Biochemist: What surface does this antibody Fv cover on Alba, the archaeal DNA/RNA-binding protein? Here are the sequences.

Target: MAEVVESKEDENKKSGLQTIYVGTKPLIRYVMAAIALYLNERPNKLKIAARGRAISRAVDVAEVLRTLYLKGILDVEDVKIHTDRIEDKKSPGKTDRVSSMEILLRKKEEVLQRKQS

Starting design: VH: EVQLQESGPSLVKPSQTLSLTCSVTGDSVTSNLWSWIRKFPGNKLEYMGYIFLRGSTYYHPSLKSRISITRDTSKNQHYLQLSSVTTEDTATYYCANGPFAYWGEGTLVTVSA VL: DIVLTQSPATLSVTPGDSVSLSCRASQSVSSFLHWYQQKSHESPRLLIKYASILESGIPSRFSGSGSGTDFTLSINSVETEDFGMYFCQQENADYSTFGGGTKLEIK

Here is the predicted structure of the unmutated complex.
């Protein structure tokens, strides 16, 4: 499966939306990337996204963040599914269709109110 | 709340395989990352590796040739196997959940002839 | 490996004192540094995550600061239950290491 993390990441940086695209690396790397994004930018929302066989891995990343690494800080707000077209690396110029998922995480209400101190 | 408890032999002979079980209870059964850590005499802690619920593992490079972490989801148990042990593997072994907010009680394993 | 050097090795104080424990990394760990307390015959307890975020249920007299290579755990007005071992831990994407610990003991 081709990893498309960088092209989607570049597009989201232009829009100001931050997304962690889950691919084939060890899952902890995506977890740590999401934590780093949170610590450095303190966003109210962030996305975990994946395509094809990586979708179950994106769910694992989101759940580890929600239940462990950022427990009490983030919760799952929304899940969206799509069909995407991506370039076939074995046949340049041709595209394949793949399922994709985006998991939207949002700061819990309690965390938003603690910022006053 | 997660509760973790380590179990297994307290004494293992050199060259044998150390086998430990982590039993998990509580409402975090949806948690999908479980780790093993050990504490040597002299209070040195060493991170050994982890397993995700779906079976993906990571092992510290210094242990990669000797370590195996596996799971049985029907029993809510995770297992550590460390082969070819020496007296330098004498330590208290802990299982932990994720970034180590939940640790088991620890079990002392002595490797001695 | 990233070496975490904790100082002092032992800190003797009287209840009511305020103290600071140091953890220095051999290379930058950004904010991926955690602090633990371990009392005799107990498992480690997470106090501070990501350098400065207080874990739920931990008294507010504990605080953490720092980033990069220099980190500090502070205890404002030490209580008798605070005596024990304190460890720092770095957690990068590839592996984790722990400091050698600081023993906080009654003077």
């Amino acid at each position: 499966m081709a990893e498309v993390v960088e092209s989607k990441e570049d597009e989201n940086k232009k829009s100001g939306l931050q997304t962690i695209y889950v691919g084939t690396k060890p899952l902890i790397r995506y977890v740590m990337a999401a934590i780093a994004l949170y610590l450095n930018e303190r966003p109210n929302k962030l996305k975990i996204a994946a395509r094809g066989r990586a979708i179950s891995r994106a769910v694992d990343v989101a759940e580890v963040l929600r239940t462990l690494y950022l427990k009490g800080i983030l919760d799952v707000e929304d899940v969206k599914i799509h069909t995407d077209r991506i370039e076939d690396k074995k046949s340049p110029g041709k595209t394949d269709r793949v399922s994709s998922m985006e998991i939207l995480l949002r700061k819990k209400e309690e965390v938003l109110q603690r910022k006053q101190s | 709340e997660v509760q973790l408890q380590e179990s297994g032999p307290s004494l293992v002979k050199p060259s044998q395989t150390l086998s430990l079980t982590c039993s998990v209870t509580g409402d975090s059964v949806t948690s999908n990352l479980w780790s093993w850590i050990r504490k040597f005499p002299g209070n040195k802690l060493e991170y050994m590796g982890y397993i995700f619920l779906r079976g993906s593992t990571y092992y510290h490079p210094s242990l990669k040739s000797r370590i195996s972490i596996t799971r049985d989801t029907s029993k809510n148990q995770h297992y550590l196997q460390l082969s070819s042990v020496t007296t330098e593997d004498t330590a208290t072994y802990y299982c932990a959940n994720g970034p180590f907010a939940y640790w088991g009680e620890g079990t002392l394993v002595t490797v001695s002839a | 490996d990233i070496v975490l050097t904790q100082s002092p090795a032992t800190l003797s104080v009287t209840p009511g004192d305020s103290v600071s424990l140091s953890c220095r990394a051999s290379q930058s760990v950004s904010s991926f540094l955690h602090w633990y307390q371990q009392k005799s015959h107990e498992s480690p307890r997470l106090l501070i995550k990501y350098a400065s975020i207080l874990e739920s249920g931990i008294p507010s007299r504990f605080s953490g600061s720092g980033s990069g290579t220099d980190f500090t755990l502070s205890i404002n007005s030490v209580e008798t239950e605070d005596f024990g071992m304190y460890f720092c831990q770095q957690e990068n994407a590839d592996y984790s290491t722990f400091g050698g610990g600081t023993k906080l003991e009654i003077k």

Structural biologist: A mostly helical, largely hydrophobic face. The heavy chain, HC, meets Alba's L27, I28, L68 and Y69, while the light chain, LC, covers M32, I35, A36 and L39. HC R54 forms a salt bridge with Alba's D60, and LC D94 another with R29. Numbering runs sequentially along each chain, without an antibody scheme. Nothing is measured in a lab: structures and outcomes alike are computer predictions.

Biochemist: The starting design is our first incumbent, the best so far. HC Y50M + LC F32W: good idea or bad idea for binding?

Structural biologist: Bad idea; predicted binding drops. HC Y50 rests against Alba's I28, and LC F32 against M32, I35 and A36. The variant has no reliable placement, so losing one ring or enlarging the other could be responsible.

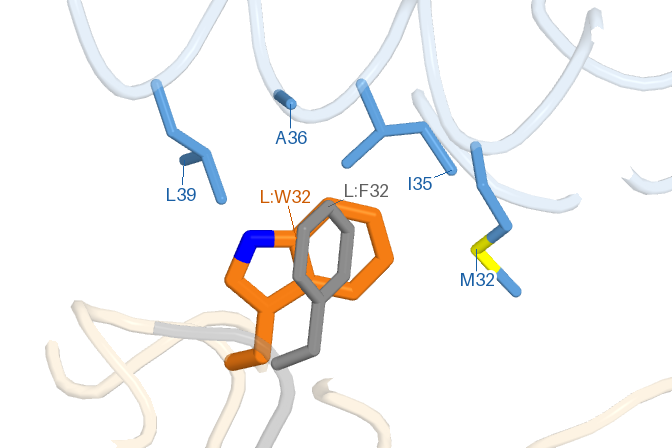
LC F32W near Alba's M32, I35, A36 and L39, with the old side chain gray, the new one orange and target residues blue. In every panel, a dashed line is a polar contact in that particular model; the discussion ignores those that don't recur across predictions.

Biochemist: Describe the binding consequence of HC P99M.

Structural biologist: None, as modelled, so the incumbent stays. This CDR-H3 proline touches Alba's L68 and Y69. Methionine keeps only Y69, while HC L53 gains contact with D60. Proline's rigid ring seems dispensable.

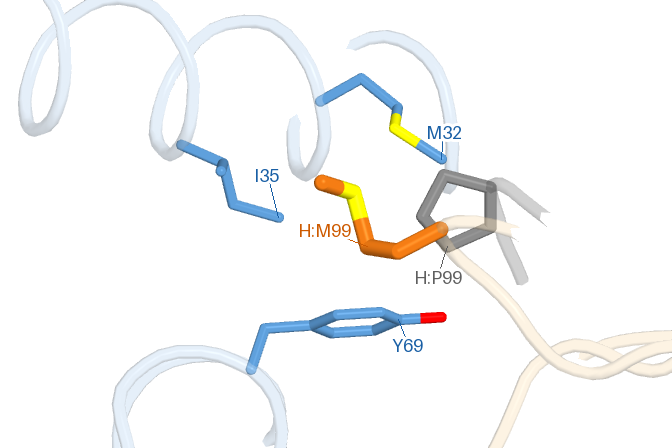
HC P99M by Alba's M32, I35 and Y69, with the old binder laid onto the new pose.

Biochemist: Is HC G98F + LC Y50F worse at binding than the incumbent?

Structural biologist: No, it is predicted to be equivalent, and isn't kept. HC G98 only grazes Alba's L68; phenylalanine reaches I28 and hydrogen-bonds to Y69 through its backbone. LC Y50F gives up a hydrogen bond to Y69's backbone, keeps I35 and L39, and adds M32. The pose shifts, with HC L53 gaining V64 and LC F32 losing I35, so gains and losses may cancel.

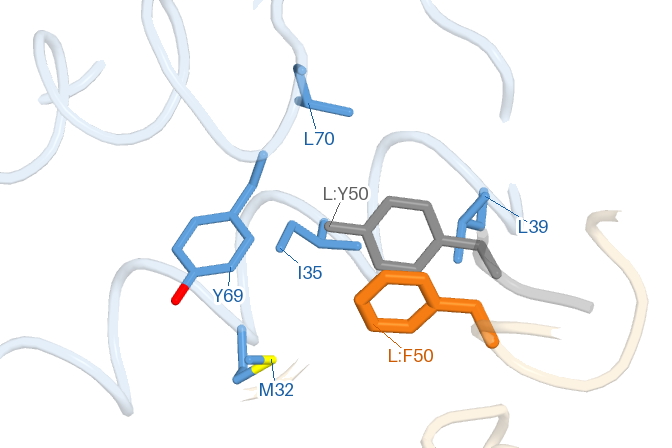
LC Y50F among Alba's M32, I35, L39, Y69 and L70.

Biochemist: Is HC Y50M + HC P99L a good idea?

Structural biologist: A bad one; computed binding falls. No dependable pose shows what replaces the contacts with Alba's I28, L68 and Y69. Both variants carrying HC Y50M lose, and position 99 tolerates methionine, so I suspect the missing tyrosine, though that mutation is never isolated.

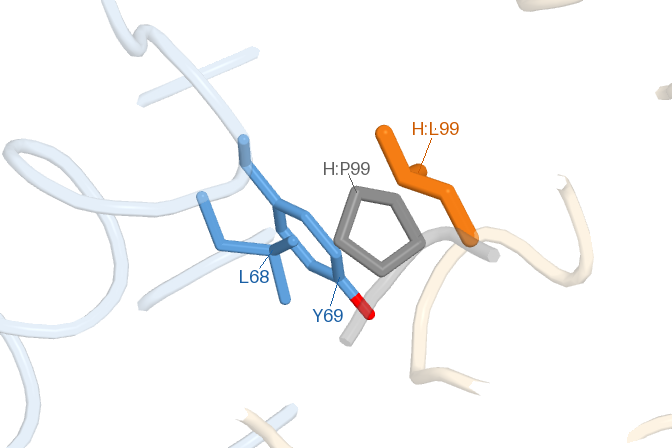
HC P99L beside Alba's L68 and Y69.

Biochemist: A verdict on HC F52K + HC G98S?

Structural biologist: Decline, by prediction. HC F52 in CDR-H2 lies against Alba's L27, and G98 skims L68. Lysine would bring a charge to a greasy spot, but the variant's placement is too uncertain to confirm that explanation.

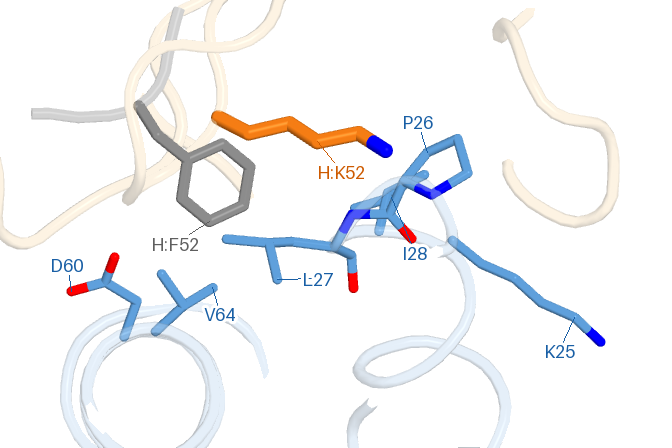
HC F52K near Alba's K25, P26, L27, I28, D60 and V64, with the variant laid onto the earlier design's pose.

Biochemist: Does HC G98Y + LC D94T bind worse than the incumbent?

Structural biologist: Yes, it is expected to, and again no pose is trustworthy. Neutral threonine cannot reproduce LC D94's salt bridge with Alba's R29, a plausible cost. The bulky tyrosine replacing the glycine near L68 could also contribute.

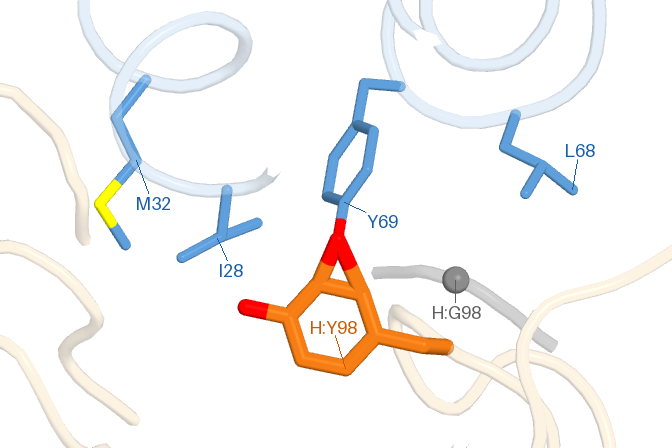
HC G98Y near Alba's I28, M32, L68 and Y69.

Biochemist: HC N32R + LC F32Y: good or bad?

Structural biologist: Bad; modelled affinity drops. HC N32 brushes Alba's E63 and V64, and LC F32 covers M32, I35 and A36. A hydroxyl might suit that nonpolar patch poorly, but with no convincing pose, the contacts can't explain the result.

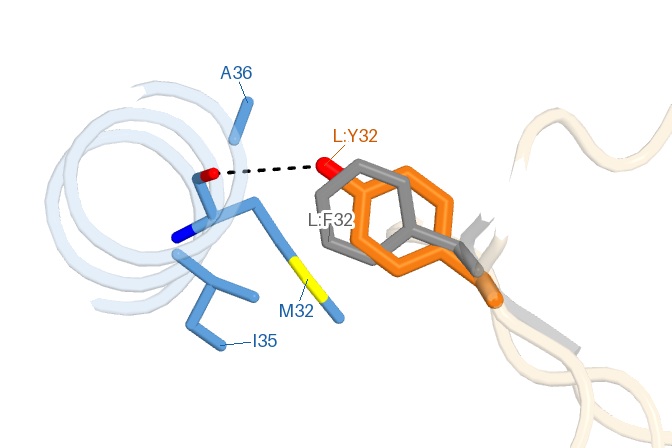
LC F32Y against Alba's M32, I35 and A36.

Biochemist: Sum up LC S31K + LC E91L.

Structural biologist: Improvement, a large predicted one, and this becomes the incumbent. LC S31 hardly reaches Alba's L39, whereas lysine lies against it, presumably using its long hydrocarbon stem. Leucine at LC 91 touches M32 less than glutamate does, so any benefit there may come from removing a charge beside a hydrophobic surface. HC L53 also takes over from R54 in nestling against D60, though the salt bridge survives. Neither mutation can take sole credit.

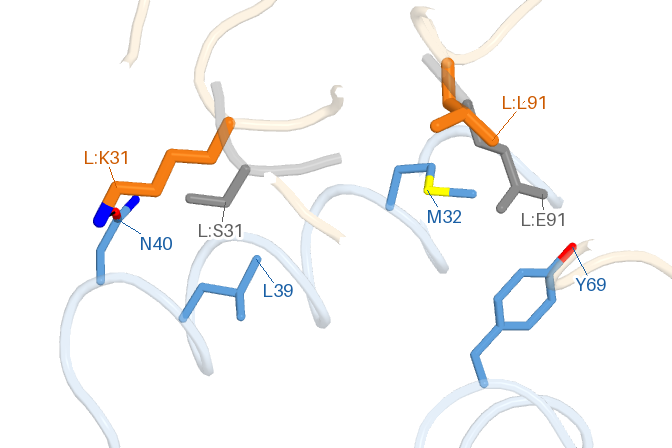
LC E91L and LC S31K near Alba's M32, L39, N40 and Y69.

Biochemist: Is HC R54Y + LC Y50V worse than this incumbent?

Structural biologist: Yes, far worse in predicted binding, with no credible pose. HC R54 hydrogen-bonds to Alba's S56 and pairs with D60, while LC Y50 spans I35 and L39. Tyrosine lacks the charge and valine lacks the reach, so two anchors probably go together.

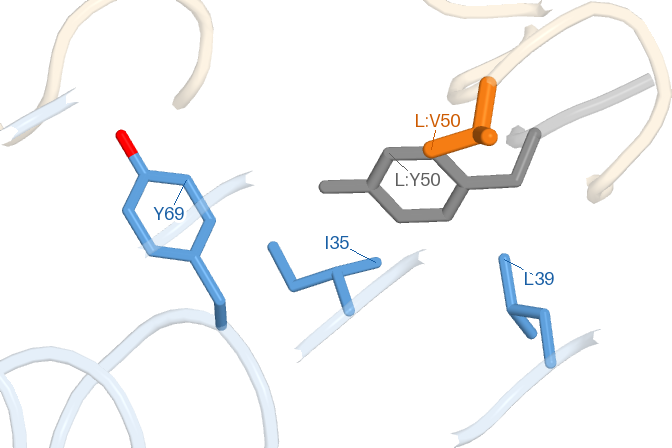
LC Y50V near Alba's I35, L39 and Y69.

Biochemist: Good idea or bad, HC F52M + LC K31L?

Structural biologist: Bad idea; expected binding weakens. HC F52 now bridges Alba's L27 and V64, but methionine holds only L27, and HC L53 loses D60. Leucine at LC 31 still meets L39, so the visible losses point toward the missing ring, without proving it.

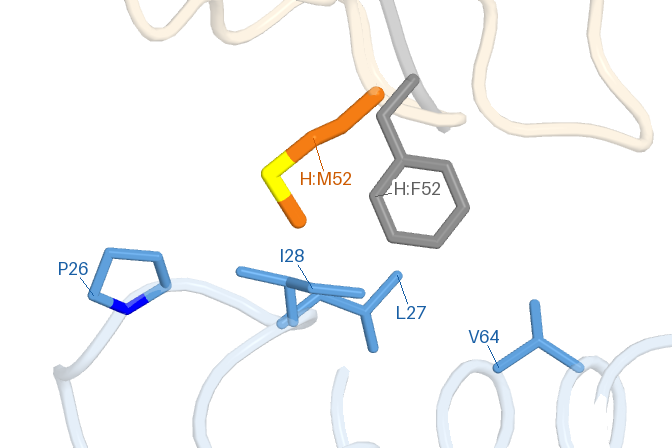
HC F52M near Alba's P26, L27, I28 and V64.

Biochemist: And the consequence of HC P99A?

Structural biologist: None is predicted, and proline stays. Alanine keeps Alba's L68 and lets go of Y69, the reverse of methionine. Apparently this position needn't hold both.

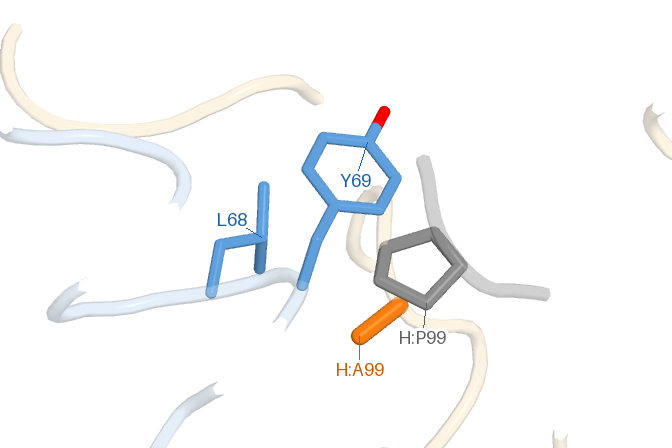
HC P99A beside Alba's L68 and Y69.

Biochemist: Is HC A101N a worse binder than the incumbent?

Structural biologist: No, it is predicted to be better, and we carry it forward. Neither alanine nor asparagine at this CDR-H3 position makes lasting contact with Alba, so contacts don't explain the gain. An effect on loop shape is only a guess.

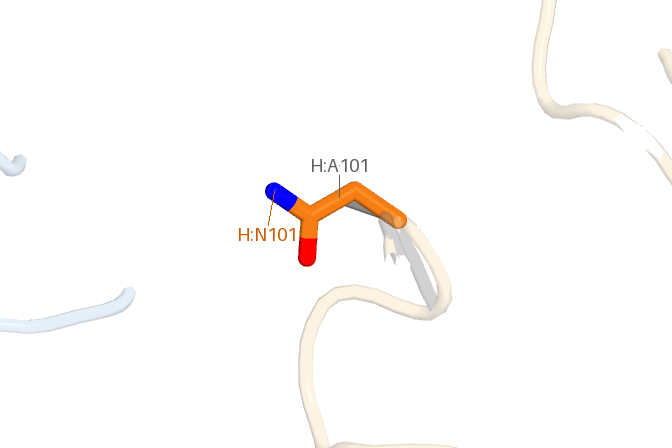
HC A101N, with no target residue close enough to be drawn.

Biochemist: What about LC F32Y + LC Y50F, good idea or bad?

Structural biologist: Bad; computed affinity falls. LC Y32 hydrogen-bonds to the backbone of Alba's M32 and A33 and still touches M32 and A36, but loses I35. LC F50 adds M32 to I35 and L39. Elsewhere, new contacts form with P26, Y69 and L39, while LC K31 loses L39, HC L53 loses L27 and HC R54 loses S56. Both rounds containing LC F32Y lose, suggesting that patch prefers a nonpolar partner.

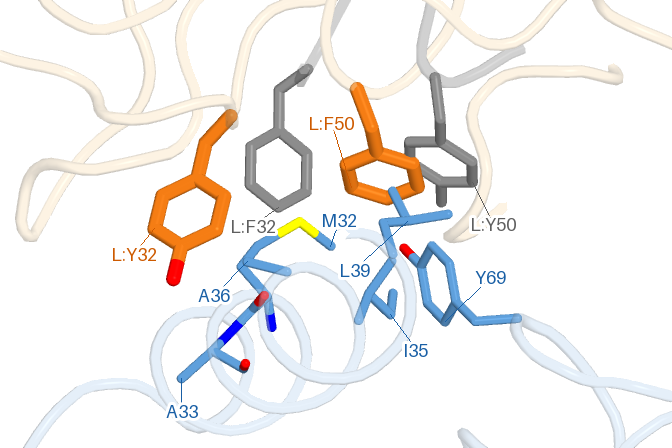
LC F32Y and LC Y50F near Alba's M32, A33, I35, A36, L39 and Y69.

Biochemist: Give me a verdict on HC G98D + LC K31R.

Structural biologist: Decline, and a steep one in the prediction. Aspartate leans on Alba's Y69 and hydrogen-bonds to it, where glycine makes only glancing contact. But arginine scarcely holds L39, and HC L33, L53 and R54 lose I28, L27 and S56, respectively. A charge near this hydrophobic face may cost more than its hydrogen bond repays.

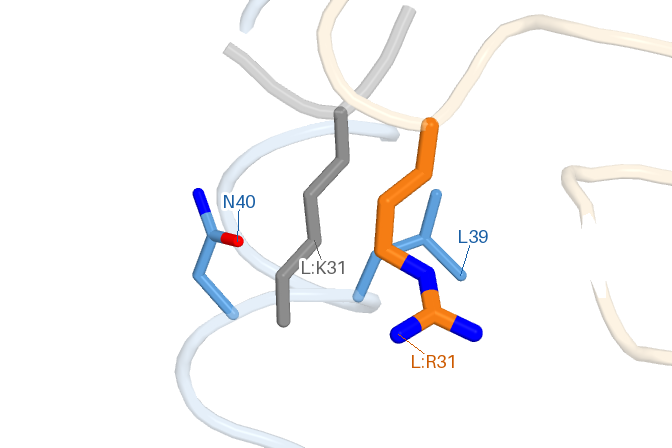
LC K31R near Alba's L39 and N40.

Biochemist: Does LC S30D + LC F32L fall below the incumbent?

Structural biologist: No, its modelled binding is better, making it the new incumbent. LC S30 just skims Alba's N40, while aspartate hydrogen-bonds to it. Leucine keeps phenylalanine's contacts with M32, I35 and A36, so that patch needs no aromatic ring. HC Y50 also settles against I28, and LC L91 against M32. The smaller side chain may allow closer seating, though the two mutations share the result.

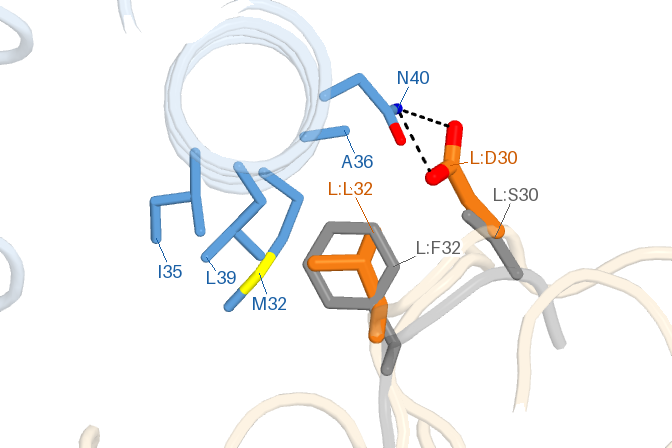
LC F32L and LC S30D near Alba's M32, I35, A36, L39 and N40.

Biochemist: HC N32R + HC F52Y: a good idea for binding?

Structural biologist: No; predicted binding drops. Arginine trades asparagine's contact with Alba's L68 for a salt bridge with E63. Tyrosine keeps L27 and V64 and hydrogen-bonds to D60, which HC L53 no longer touches. Polar groups must shed water to pair up, so these new bonds may not repay the lost contacts.

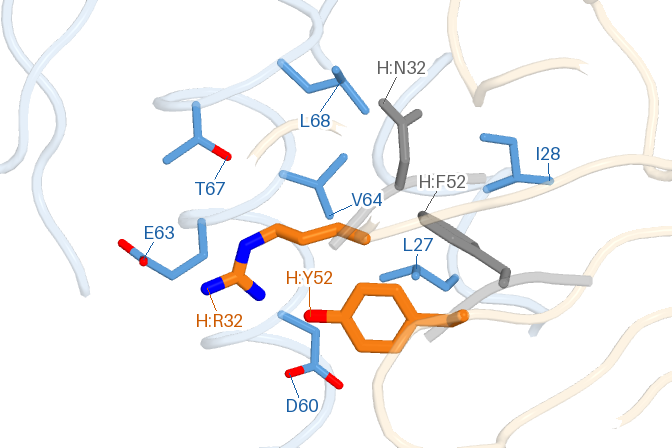
HC F52Y and HC N32R near Alba's L27, I28, D60, E63, V64, T67 and L68.

Biochemist: How does HC S31G + HC G98N fare?

Structural biologist: Decline, as computed. HC 31 only brushes Alba's L68, before and after. Asparagine at 98 gains contact and a hydrogen bond with Y69, much like aspartate, yet HC P99 loses L68 and HC L53 loses D60. Filling that space may displace neighbours, although the added glycine could also loosen CDR-H1.

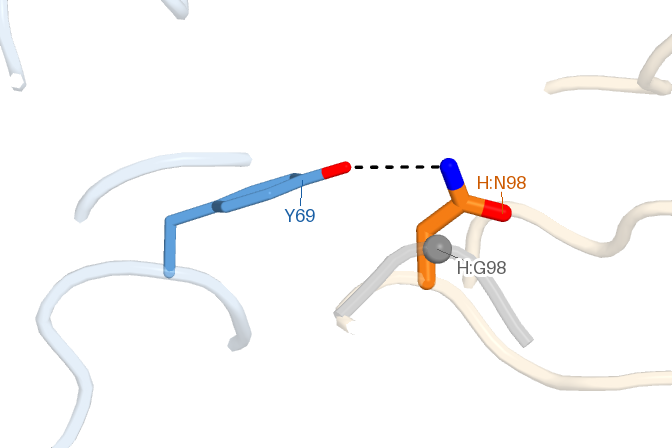
HC G98N beside Alba's Y69.

Biochemist: Is HC L33G + HC F52T worse than the incumbent?

Structural biologist: Yes, predicted binding is much worse. HC L33 covers Alba's I28, and F52 covers L27 and V64. Neither small replacement keeps a steady contact, the pose moves, and HC L53 loses D60. Removing so much hydrophobic bulk probably leaves this side unsupported.

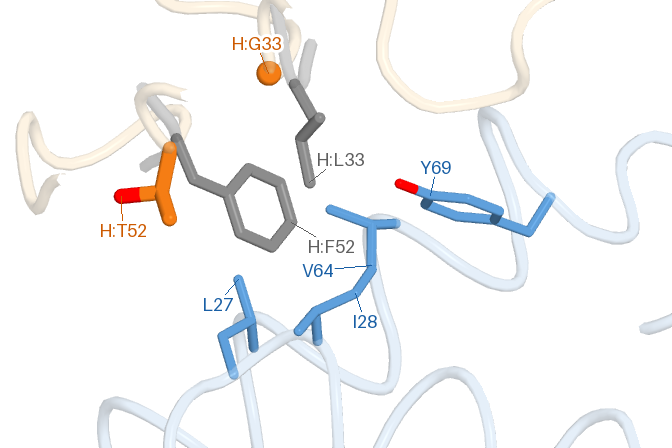
HC F52T and HC L33G near Alba's L27, I28, V64 and Y69.

Biochemist: So which design is best overall?

Structural biologist: The one carrying HC A101N and LC S30D + S31K + F32L + E91L. Its predicted binding is far better than the starting design's, and its interface is modelled with confidence.

Final design: VH: EVQLQESGPSLVKPSQTLSLTCSVTGDSVTSNLWSWIRKFPGNKLEYMGYIFLRGSTYYHPSLKSRISITRDTSKNQHYLQLSSVTTEDTATYYCANGPFNYWGEGTLVTVSA VL: DIVLTQSPATLSVTPGDSVSLSCRASQSVDKLLHWYQQKSHESPRLLIKYASILESGIPSRFSGSGSGTDFTLSINSVETEDFGMYFCQQLNADYSTFGGGTKLEIK

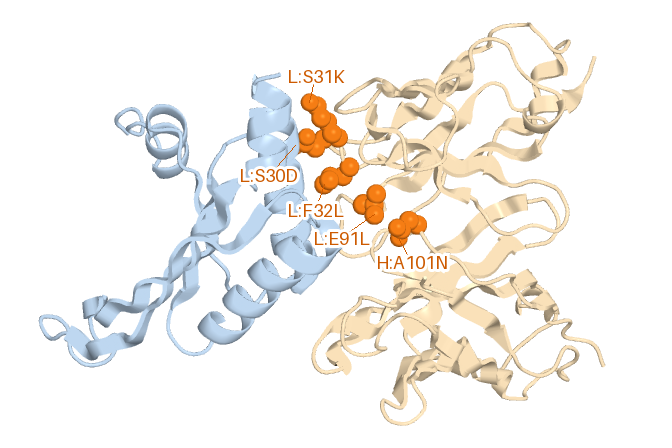
The whole final complex, with Alba pale blue, the binder pale orange and side chains that differ from the start as orange spheres.

Biochemist: What does this target want from a binder?

Structural biologist: The predictions favor a hydrophobic centre with polar anchors around it. HC L33 and Y50 cover Alba's I28, HC F52 spans L27 and V64, and HC L53 meets V64 and D60. LC L32 and L91 supply nonpolar side chains for M32, with L32 also covering I35 and A36. LC Y50's ring spans I35 and L39, and LC K31's long side chain joins it at L39.

Around that centre, they favor positive HC R54 opposite Alba's D60, negative LC D94 opposite R29, and a hydrogen-bond acceptor at LC 30 for N40. HC N32 and P99 meet L68, though position 99 tolerates alanine or methionine. HC N101 helps predicted binding without any steady contact.

They disfavor shrinking the hydrophobic anchors, removing the salt bridges, tryptophan or tyrosine at LC 32, and polar replacements for HC G98 or F52. Those warnings rest on paired mutations, so individual blame is uncertain. Still, several variants gain hydrogen bonds and lose predicted affinity, so the predictions favor new polar contacts that leave the hydrophobic ones intact.